The target is a STAS/SEC14 domain-containing protein from Rhodobacterales.

Target sequence: MSVDFRILPRRGLVYIRYDGLATVRDSLAAFDRYARHPDCRPGQKQLVDLSRITAYDRDFPKLFELQARKADVFMAEGAQTLVMYYAPTKITQEIAHLVERSWEPFPAVVALVQANEADALALLGQKETSFEELLAAAV

Starting nanobody, numbered sequentially along the chain: QVQLQESGGGLVQPGGSLRLSCAASGDTSSILLIGWYRQSPGKQRELVATISDDGTTFHVYSVKGRFTISRENAKNAWYLQMNSLKPEDTGVYYCHAFTEDFTHSWGQGTQVTVSS

In silico complex, binder last:
């Protein structure tokens, strides 16, 4: 699976990491697993680590289907969801721009892009300055 | 730039039908995907259906089997056929275009009211 996630329930946070080729198909499959996970809750902040992506597909119809399905889950009980894209390289900035723009029709989602781990975590209200530190502290 | 104009909204009884039209002008060759969205009173705007430039469609579950998005052969007009209308389908319907430069264009909306 080119994408996986870890829920940090006490922080109200989900860490998502892509590896290699990012496809909308794999994103749909990972999201389905998250939506069925017993620790899934409306309003959980989404920290999306794009840093290991080397390529991505351009399946725009499926991308909008994915965002519609995410919005249904994220909007449950009137929640608004913060989605942070960590995009430290030029290719990941391109991907982050595309996905941030894809959220424009979906007002319950606030999408942000950062190139620095500490800045991304600070905007998510986390005191750790690296993802490694964050994930180690949550064990 | 793409400009969109909706038409075809109105008042209809439950179980009735309406066909919404969306006409596009400007840089229409840049359109990758057309969508219909709706906004009910007191709710956020939600996706209803999409059609891509290759003809691939998607319909949300609540309208699947009742609504059909389609396009005219000339590629500058799109339709939303709405059958078996319910009171919960009431809202303002917006045409949406997503283009090659990742910009979004919206029409001004057309009102659909389903009531006795």
């Amino acid at each position: 699976m080119s994408v996986d996630f870890r829920i940090l329930p006490r922080r109200g946070l989900v860490y998502i990491r892509y590896d290699g080729l990012a496809t909308v198909r794999d994103s749909l499959a990972a999201f389905d697993r998250y939506a069925r996970h017993p620790d899934c809750r409306p309003g959980q902040k989404q920290l999306v680590d794009l840093s290991r992506i080397t390529a991505y597909d351009r399946d725009f119809p499926k991308l909008f289907e994915l965002q519609a399905r995410k919005a249904d889950v994220f909007m449950a009980e009137g929640a608004q969801t913060l989605v942070m894209y960590y995009a430290p390289t030029k290719i990941t900035q391109e991907i982050a721009h595309l996905v941030e723009r894809s959220w424009e029709p979906f007002p319950a989602v606030v999408a942000l892009v950062q190139a620095n781990e500490a800045d991304a975590l600070a905007l998510l209200g986390q005191k750790e300055t690296s993802f490694e530190e964050l994930l180690a502290a949550a064990v | 730039q793409v400009q969109l104009q909706e038409s075809g909204g109105g008042l209809v009884q439950p179980g009735g039908s309406l066909r919404l039209s969306c006409a596009a002008s400007g840089d229409t060759s840049s359109i990758l995907l057309i969508g219909w969205y709706r906004q009910s009173p007191g709710k956020q705007r939600e996706l209803v259906a999409t059609i891509s430039d290759d003809g691939t469609t998607f319909h949300v579950y609540s309208v699947k089997g009742r609504f059909t998005i389609s396009r005219e052969n000339a590629k500058n007009a799109w339709y939303l056929q709405m059958n078996s209308l319910k009171p919960e389908d009431t809202g303002v319907y917006y045409c949406h275009a997503f283009t090659e430069d990742f910009t979004h264009s919206w029409g001004q909306g057309t009102q659909v009211t389903v009531s006795s």

Every structure and binding outcome described here comes from computation rather than experiment.

## Mutant 1: positions 58 and 102

With F to Y at position 58 and F to Q at position 102, the nanobody may well bind less tightly than the running best, which for now is the starting design.

Originally, binder F58 in CDR2 lies against target E65. Binder F102 in CDR3 rests on target F60, L98 and R101, and its backbone hydrogen-bonds to R101. The mutant cannot be placed reliably on the target, so there are no new contacts to read. Glutamine may suit that largely greasy patch poorly, but either substitution could be responsible. Neither is kept.

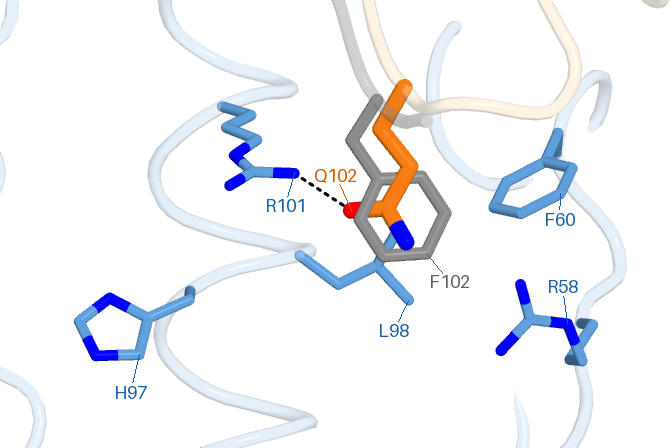
F to Q at position 102 is shown near target F60, L98 and R101, with the old side chain gray, the new one orange and target residues blue. In every panel, a dashed line is a polar contact in that particular model; the discussion ignores those that don't recur across predictions.

## Mutant 2: positions 103 and 104

For T to D at position 103 with H to S at position 104, both in CDR3, the predicted affinity is a large improvement over the running best.

Binder T103 only grazes target R101, whereas the negatively charged D103 forms a salt bridge with it. Binder H104 reaches target F64, E104, P105 and the backbone of R101. The smaller S104 keeps only the packing and hydrogen bond with E104. Elsewhere, binder F98 gains contact with target L98, and binder Q44 loses target P107.

The charge pair is an attractive explanation, and serine may make room for it, though the two effects are not separated here. Both substitutions are carried forward.

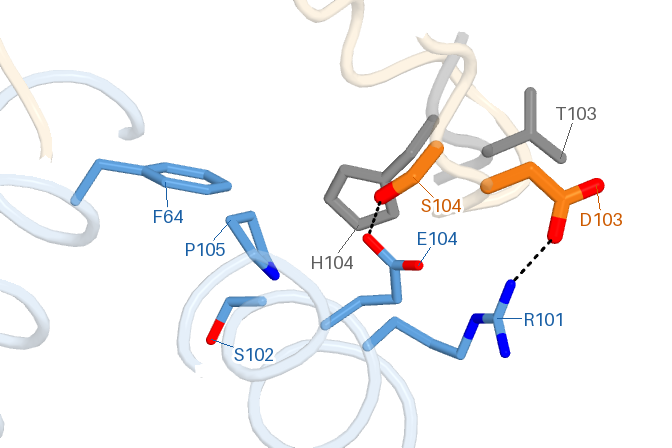
T to D at position 103 and H to S at position 104 are shown with target F64, R101, E104 and P105.

## Mutant 3: position 102

Next comes F to Y at position 102, and the computed verdict is an improved binder.

Like phenylalanine, binder Y102 sits against target F60, H97, L98 and R101 and holds the backbone hydrogen bond to R101. It gives up a contact with target R58 and adds none, so the contacts do not explain the gain. A ring with a polar tip may simply suit a spot where hydrophobic and polar residues meet. Y102 joins the running best.

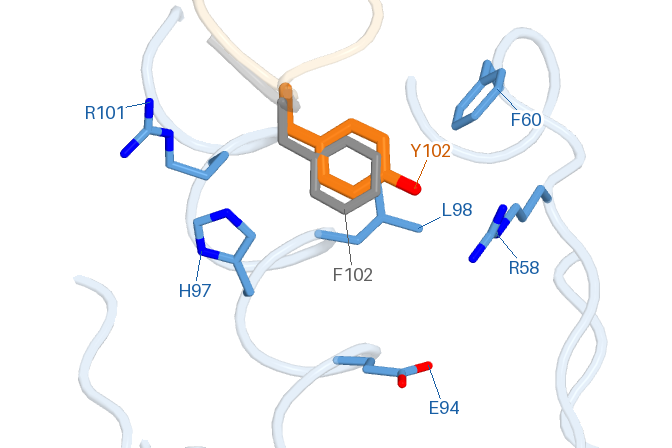
F to Y at position 102 is shown among target R58, F60, H97, L98 and R101.

## Mutant 4: position 32

One would expect L to M at position 32 to make the nanobody bind more weakly than the running best.

This CDR1 residue leans on target F60 both before and after, so the contacts offer no clear reason. Methionine is more flexible than leucine and may cost more to hold still against the ring. Leucine stays.

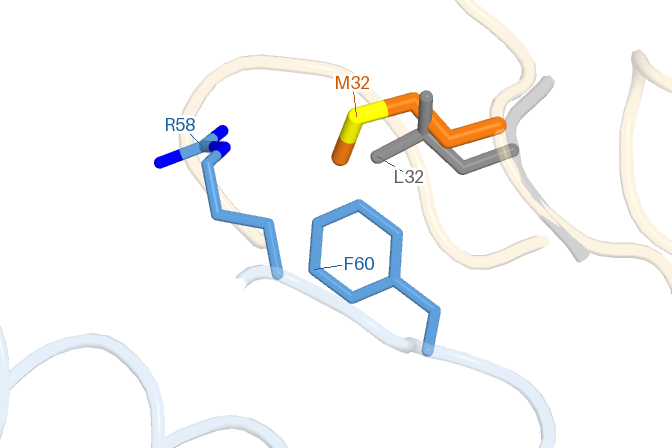
L to M at position 32 is shown beside target R58 and F60.

## Mutant 5: positions 58 and 101

Against the running best, the mutant with F to N at position 58 and D to Q at position 101 loses heavily on predicted affinity.

Binder F58 lays a broad ring against target E65, while the small, polar N58 merely brushes target P61, K62 and E65. In CDR3, binder D101 has a marginal contact with target H97, and Q101 has no lasting partner. Lost packing at 58 is a plausible cause, although removing the charge at 101 could also matter. Both substitutions are dropped.

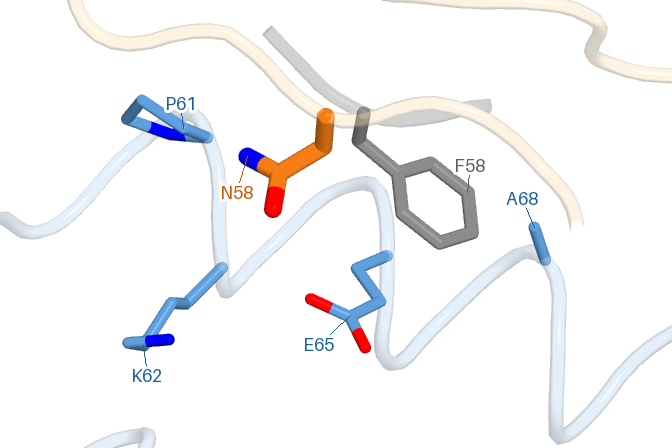
F to N at position 58 is shown with target P61, K62, E65 and A68.

## Mutant 6: positions 32 and 102

Combining L to R at position 32 with Y to I at position 102 may well give looser binding than the running best.

Binder R32 lets go of target F60 and settles on nothing else. Binder I102 still meets target F60, L98 and R101 and adds F64 and S102, but loses H97 and the backbone hydrogen bond. Binder F98 also picks up target S102, while binder S104 stops packing against target E104.

The new contacts apparently fail to repay the losses, which could stem from the charge at 32, the missing ring at 102, or both. The running best is unchanged.

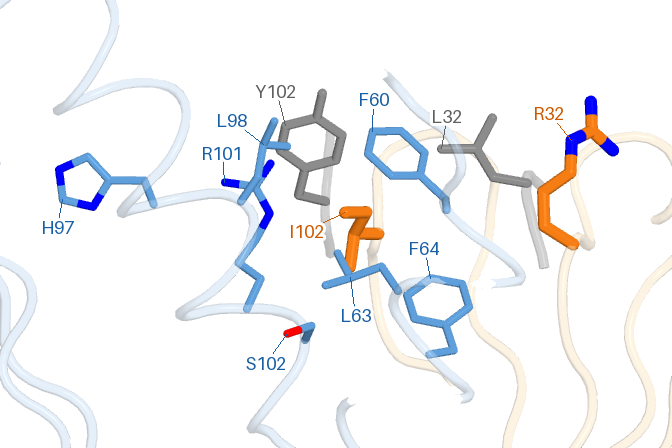
L to R at position 32 and Y to I at position 102 are shown with target F60, F64, H97, L98 and R101.

## Mutant 7: positions 32 and 50

For L to I at position 32 with T to V at position 50, the modelled affinity is an improvement over the running best.

Binder I32 keeps the contact with target F60. In CDR2, binder T50 hardly reaches target F64, but V50 fits against both P61 and F64. Binder F98 also gains target S102.

Valine resembles threonine in shape, with a methyl in place of the hydroxyl, which should suit these nonpolar neighbors. That makes a reasonable explanation, but isoleucine may contribute too. Both are carried forward.

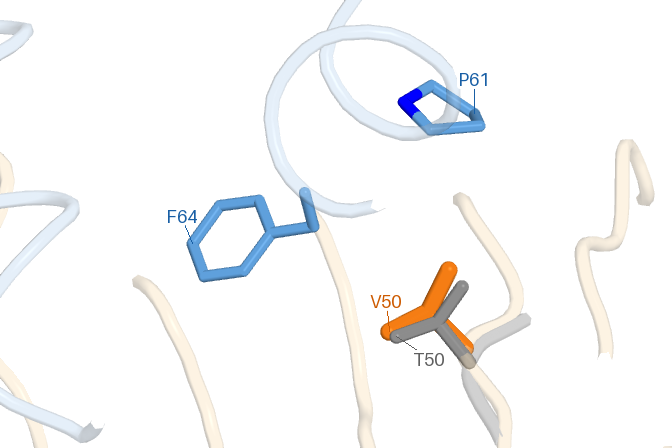
T to V at position 50 is shown against target P61 and F64.

## Mutant 8: positions 32 and 33

The next mutant pairs I to S at position 32 with L to I at position 33. The predicted verdict is a severely impaired binder.

In the running best, binder I32 covers target F60, and its CDR1 neighbor L33 nestles against target F60, P61 and F64. The mutant has no dependable binding position. Serine removes hydrophobic surface and isoleucine branches closer to the backbone than leucine, so either might spoil the fit. Neither is retained.

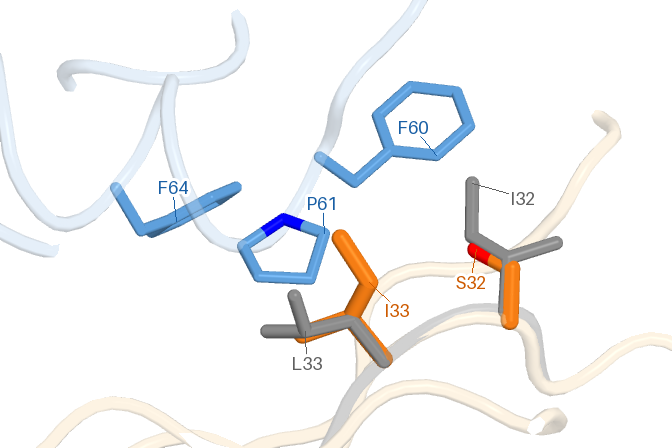
I to S at position 32 and L to I at position 33 are overlaid on the earlier design's pose, near target F60, P61 and F64.

## Mutant 9: position 104

With S to Y at position 104, one would expect weaker binding than from the running best.

Binder Y104 presses against target R101 and E104 but lacks serine's hydrogen bond to E104. Binder H96 gains a hydrogen bond to that glutamate, and binder W106 now packs against it. A design can thus add contacts and still fare worse. The site seems to prefer a small side chain that bonds directly to E104, and serine stays.

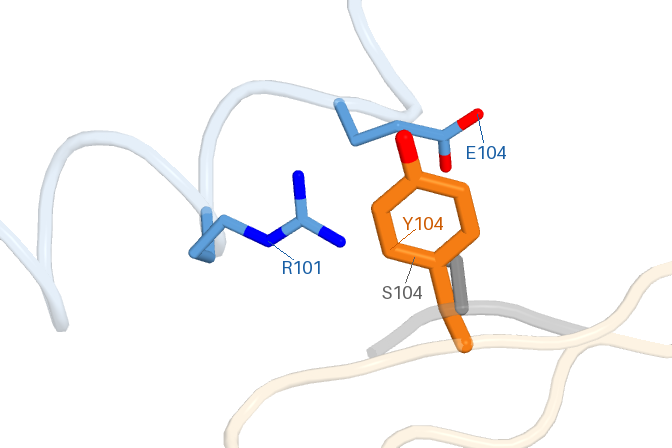
S to Y at position 104 is shown next to target R101 and E104.

## Mutant 10: positions 33 and 98

Against the running best, L to F at position 33 together with F to Y at position 98 loses by a wide margin on computed affinity.

Binder L33 occupies the target's F60, P61 and F64 patch, and binder F98 in CDR3 spans target F60, F64, L98, R101 and S102. No convincing arrangement emerges for the mutant. Both substitutions add bulk around the same target phenylalanines, so crowding is possible, but this pair cannot show which is at fault. Both are discarded.

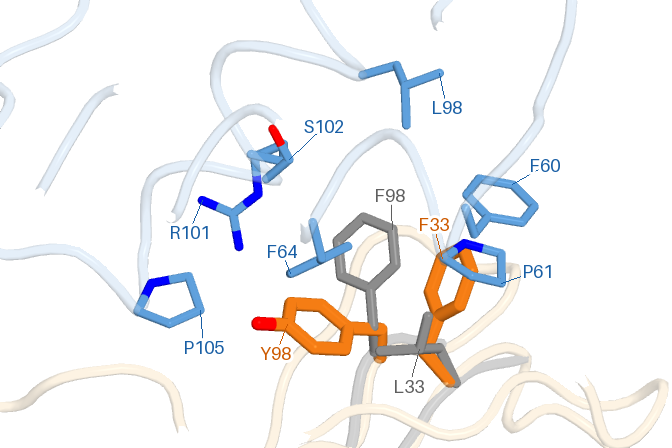
L to F at position 33 and F to Y at position 98 are superimposed on the earlier design's pose, with target F60, P61, F64, L98 and R101.

## Mutant 11: positions 98 and 102

A nanobody carrying F to L at position 98 and Y to F at position 102 may well bind far less tightly than the running best.

Leucine at binder position 98 retains only target F64 from the ring's wide footprint. Binder F102 keeps target F60, L98 and the backbone hydrogen bond, but no longer packs against H97 or R101. Binder S104 also loses its packing on target E104.

Mutant 3 already favored tyrosine at 102, and the shrunken footprint at 98 probably adds to the cost. The running best stands.

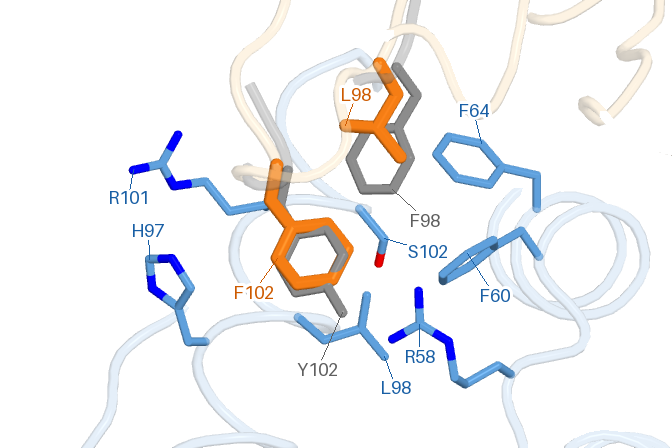
F to L at position 98 and Y to F at position 102 are shown with target F60, F64, H97, L98 and R101.

## Mutant 12: positions 58 and 104

For F to A at position 58 with S to H at position 104, the predicted affinity is a steep decline from the running best.

Binder A58 only skims target P61 and E65. The restored H104 packs against target R101, E104 and P105, and hydrogen-bonds to the R101 backbone instead of E104. Binder Y102 gains a hydrogen bond to target R58, but binder D103 loses its salt bridge and binder F98 slips off target R101 and S102.

Histidine may get in the way of the charge pair, which would fit mutant 2, though the missing ring at 58 could matter as much. Neither substitution is kept.

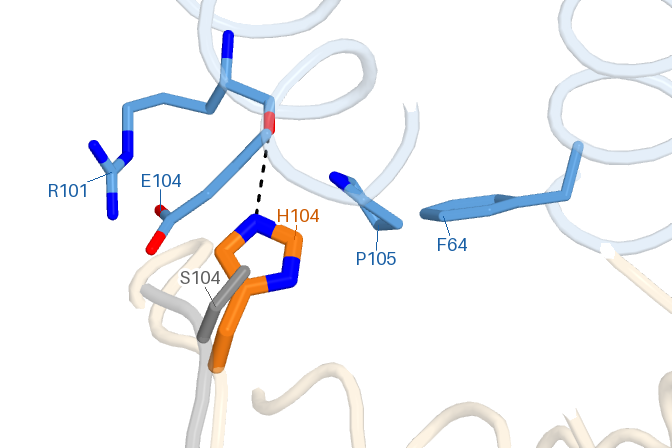
S to H at position 104 is shown with target F64, R101, E104 and P105.

## Mutant 13: position 33

Here the sole substitution is L to F at position 33, and the computed verdict is a badly impaired binder.

Leucine's contacts with target F60, P61 and F64 give way to an uncertain placement of the whole nanobody. The rigid ring is probably too large or the wrong shape for this spot. Since it is enough by itself to cause a large decline, mutant 10 says little about tyrosine at 98. L33 remains.

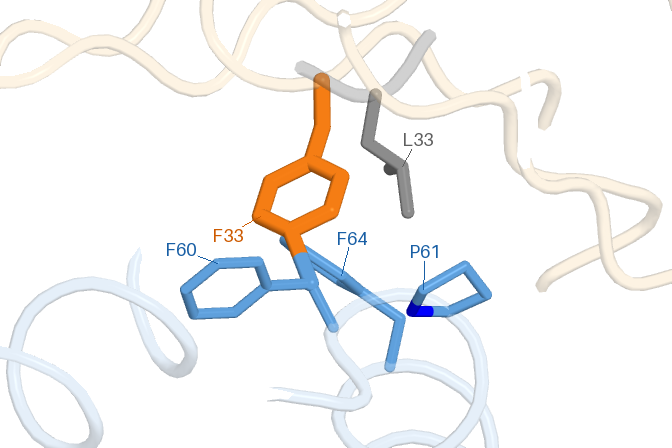
L to F at position 33 is shown by target F60, P61 and F64.

## Mutant 14: positions 52 and 58

One would expect S to R at position 52 with F to L at position 58 to bind much more weakly than the running best.

In CDR2, binder S52 sits against target P61, and binder F58 against target E65. The mutant yields no trustworthy complex. A long, charged arginine may not fit where serine did, and leucine lacks the flat face of the ring, but their shares are unknown. Both are set aside.

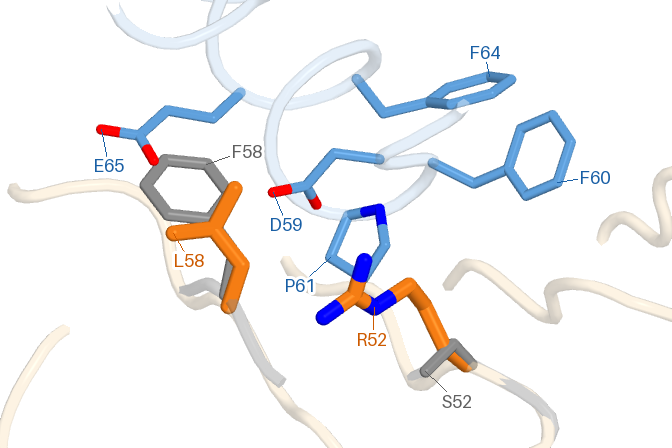
S to R at position 52 and F to L at position 58 are laid over the earlier design's pose, near target F60, P61, F64 and E65.

## Mutant 15: positions 33 and 102

Against the running best, the mutant with L to F at position 33 and Y to L at position 102 falls far behind on predicted affinity.

No reliable binding position is found, so neither L33's fit against target F60, P61 and F64 nor Y102's contacts with target F60, H97, L98 and R101 have a counterpart to compare. Phenylalanine at 33 does this alone, leaving the effect of leucine at 102 unresolved. Neither is adopted.

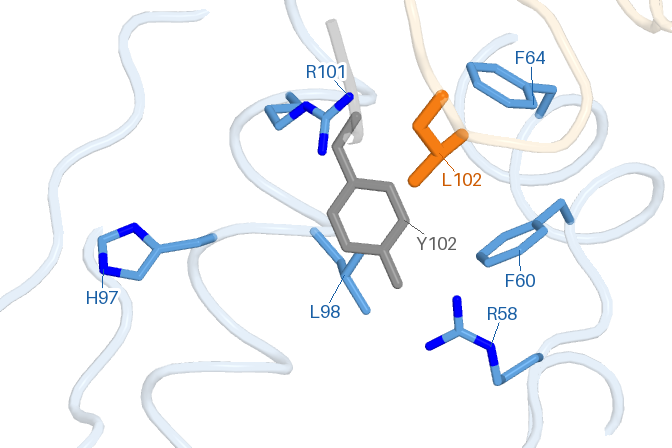
Y to L at position 102 is shown among target F60, F64, H97, L98 and R101.

## What this target wants

The overall best is mutant 7, which has a confidently modelled interface and is predicted to bind far better than the start. It differs from the start by I32, V50, Y102, D103 and S104.

Final sequence: QVQLQESGGGLVQPGGSLRLSCAASGDTSSIILIGWYRQSPGKQRELVAVISDDGTTFHVYSVKGRFTISRENAKNAWYLQMNSLKPEDTGVYYCHAFTEDYDSSWGQGTQVTVSS

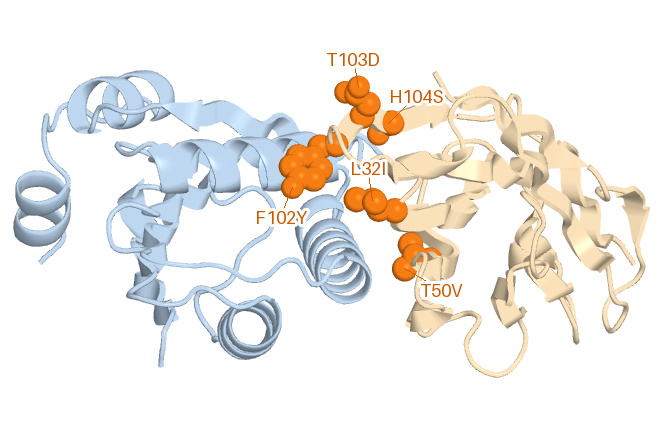
The whole final complex is shown with the target pale blue, the binder pale orange and the side chains that differ from the start as orange spheres.

The predictions favor closely fitted hydrophobic side chains over the target's helical F60, P61 and F64 patch: isoleucine at binder position 32, leucine at 33 and valine at 50. They favor aromatic rings at binder positions 98 and 102, with phenylalanine spanning target F60, F64 and L98, and tyrosine lying against H97, L98 and R101. Beside these, they favor an acid at binder position 103 for target R101 and a small hydrogen-bonding residue at 104 for target E104.

Binder F58 on target E65 appears worth keeping, since every replacement fares worse, though always alongside another substitution. Binder framework residues Y37, Q44, R45, L47 and W106 together cover the target's P105 to A108 loop and nearby A68 and M75, but their preferences are untested.

The clearest things to avoid, by these predictions, are phenylalanine at binder position 33, methionine at 32 and tyrosine at 104. Paired substitutions also caution against polar or charged residues at 32, arginine at 52, and giving up the ring at 58, 98 or 102.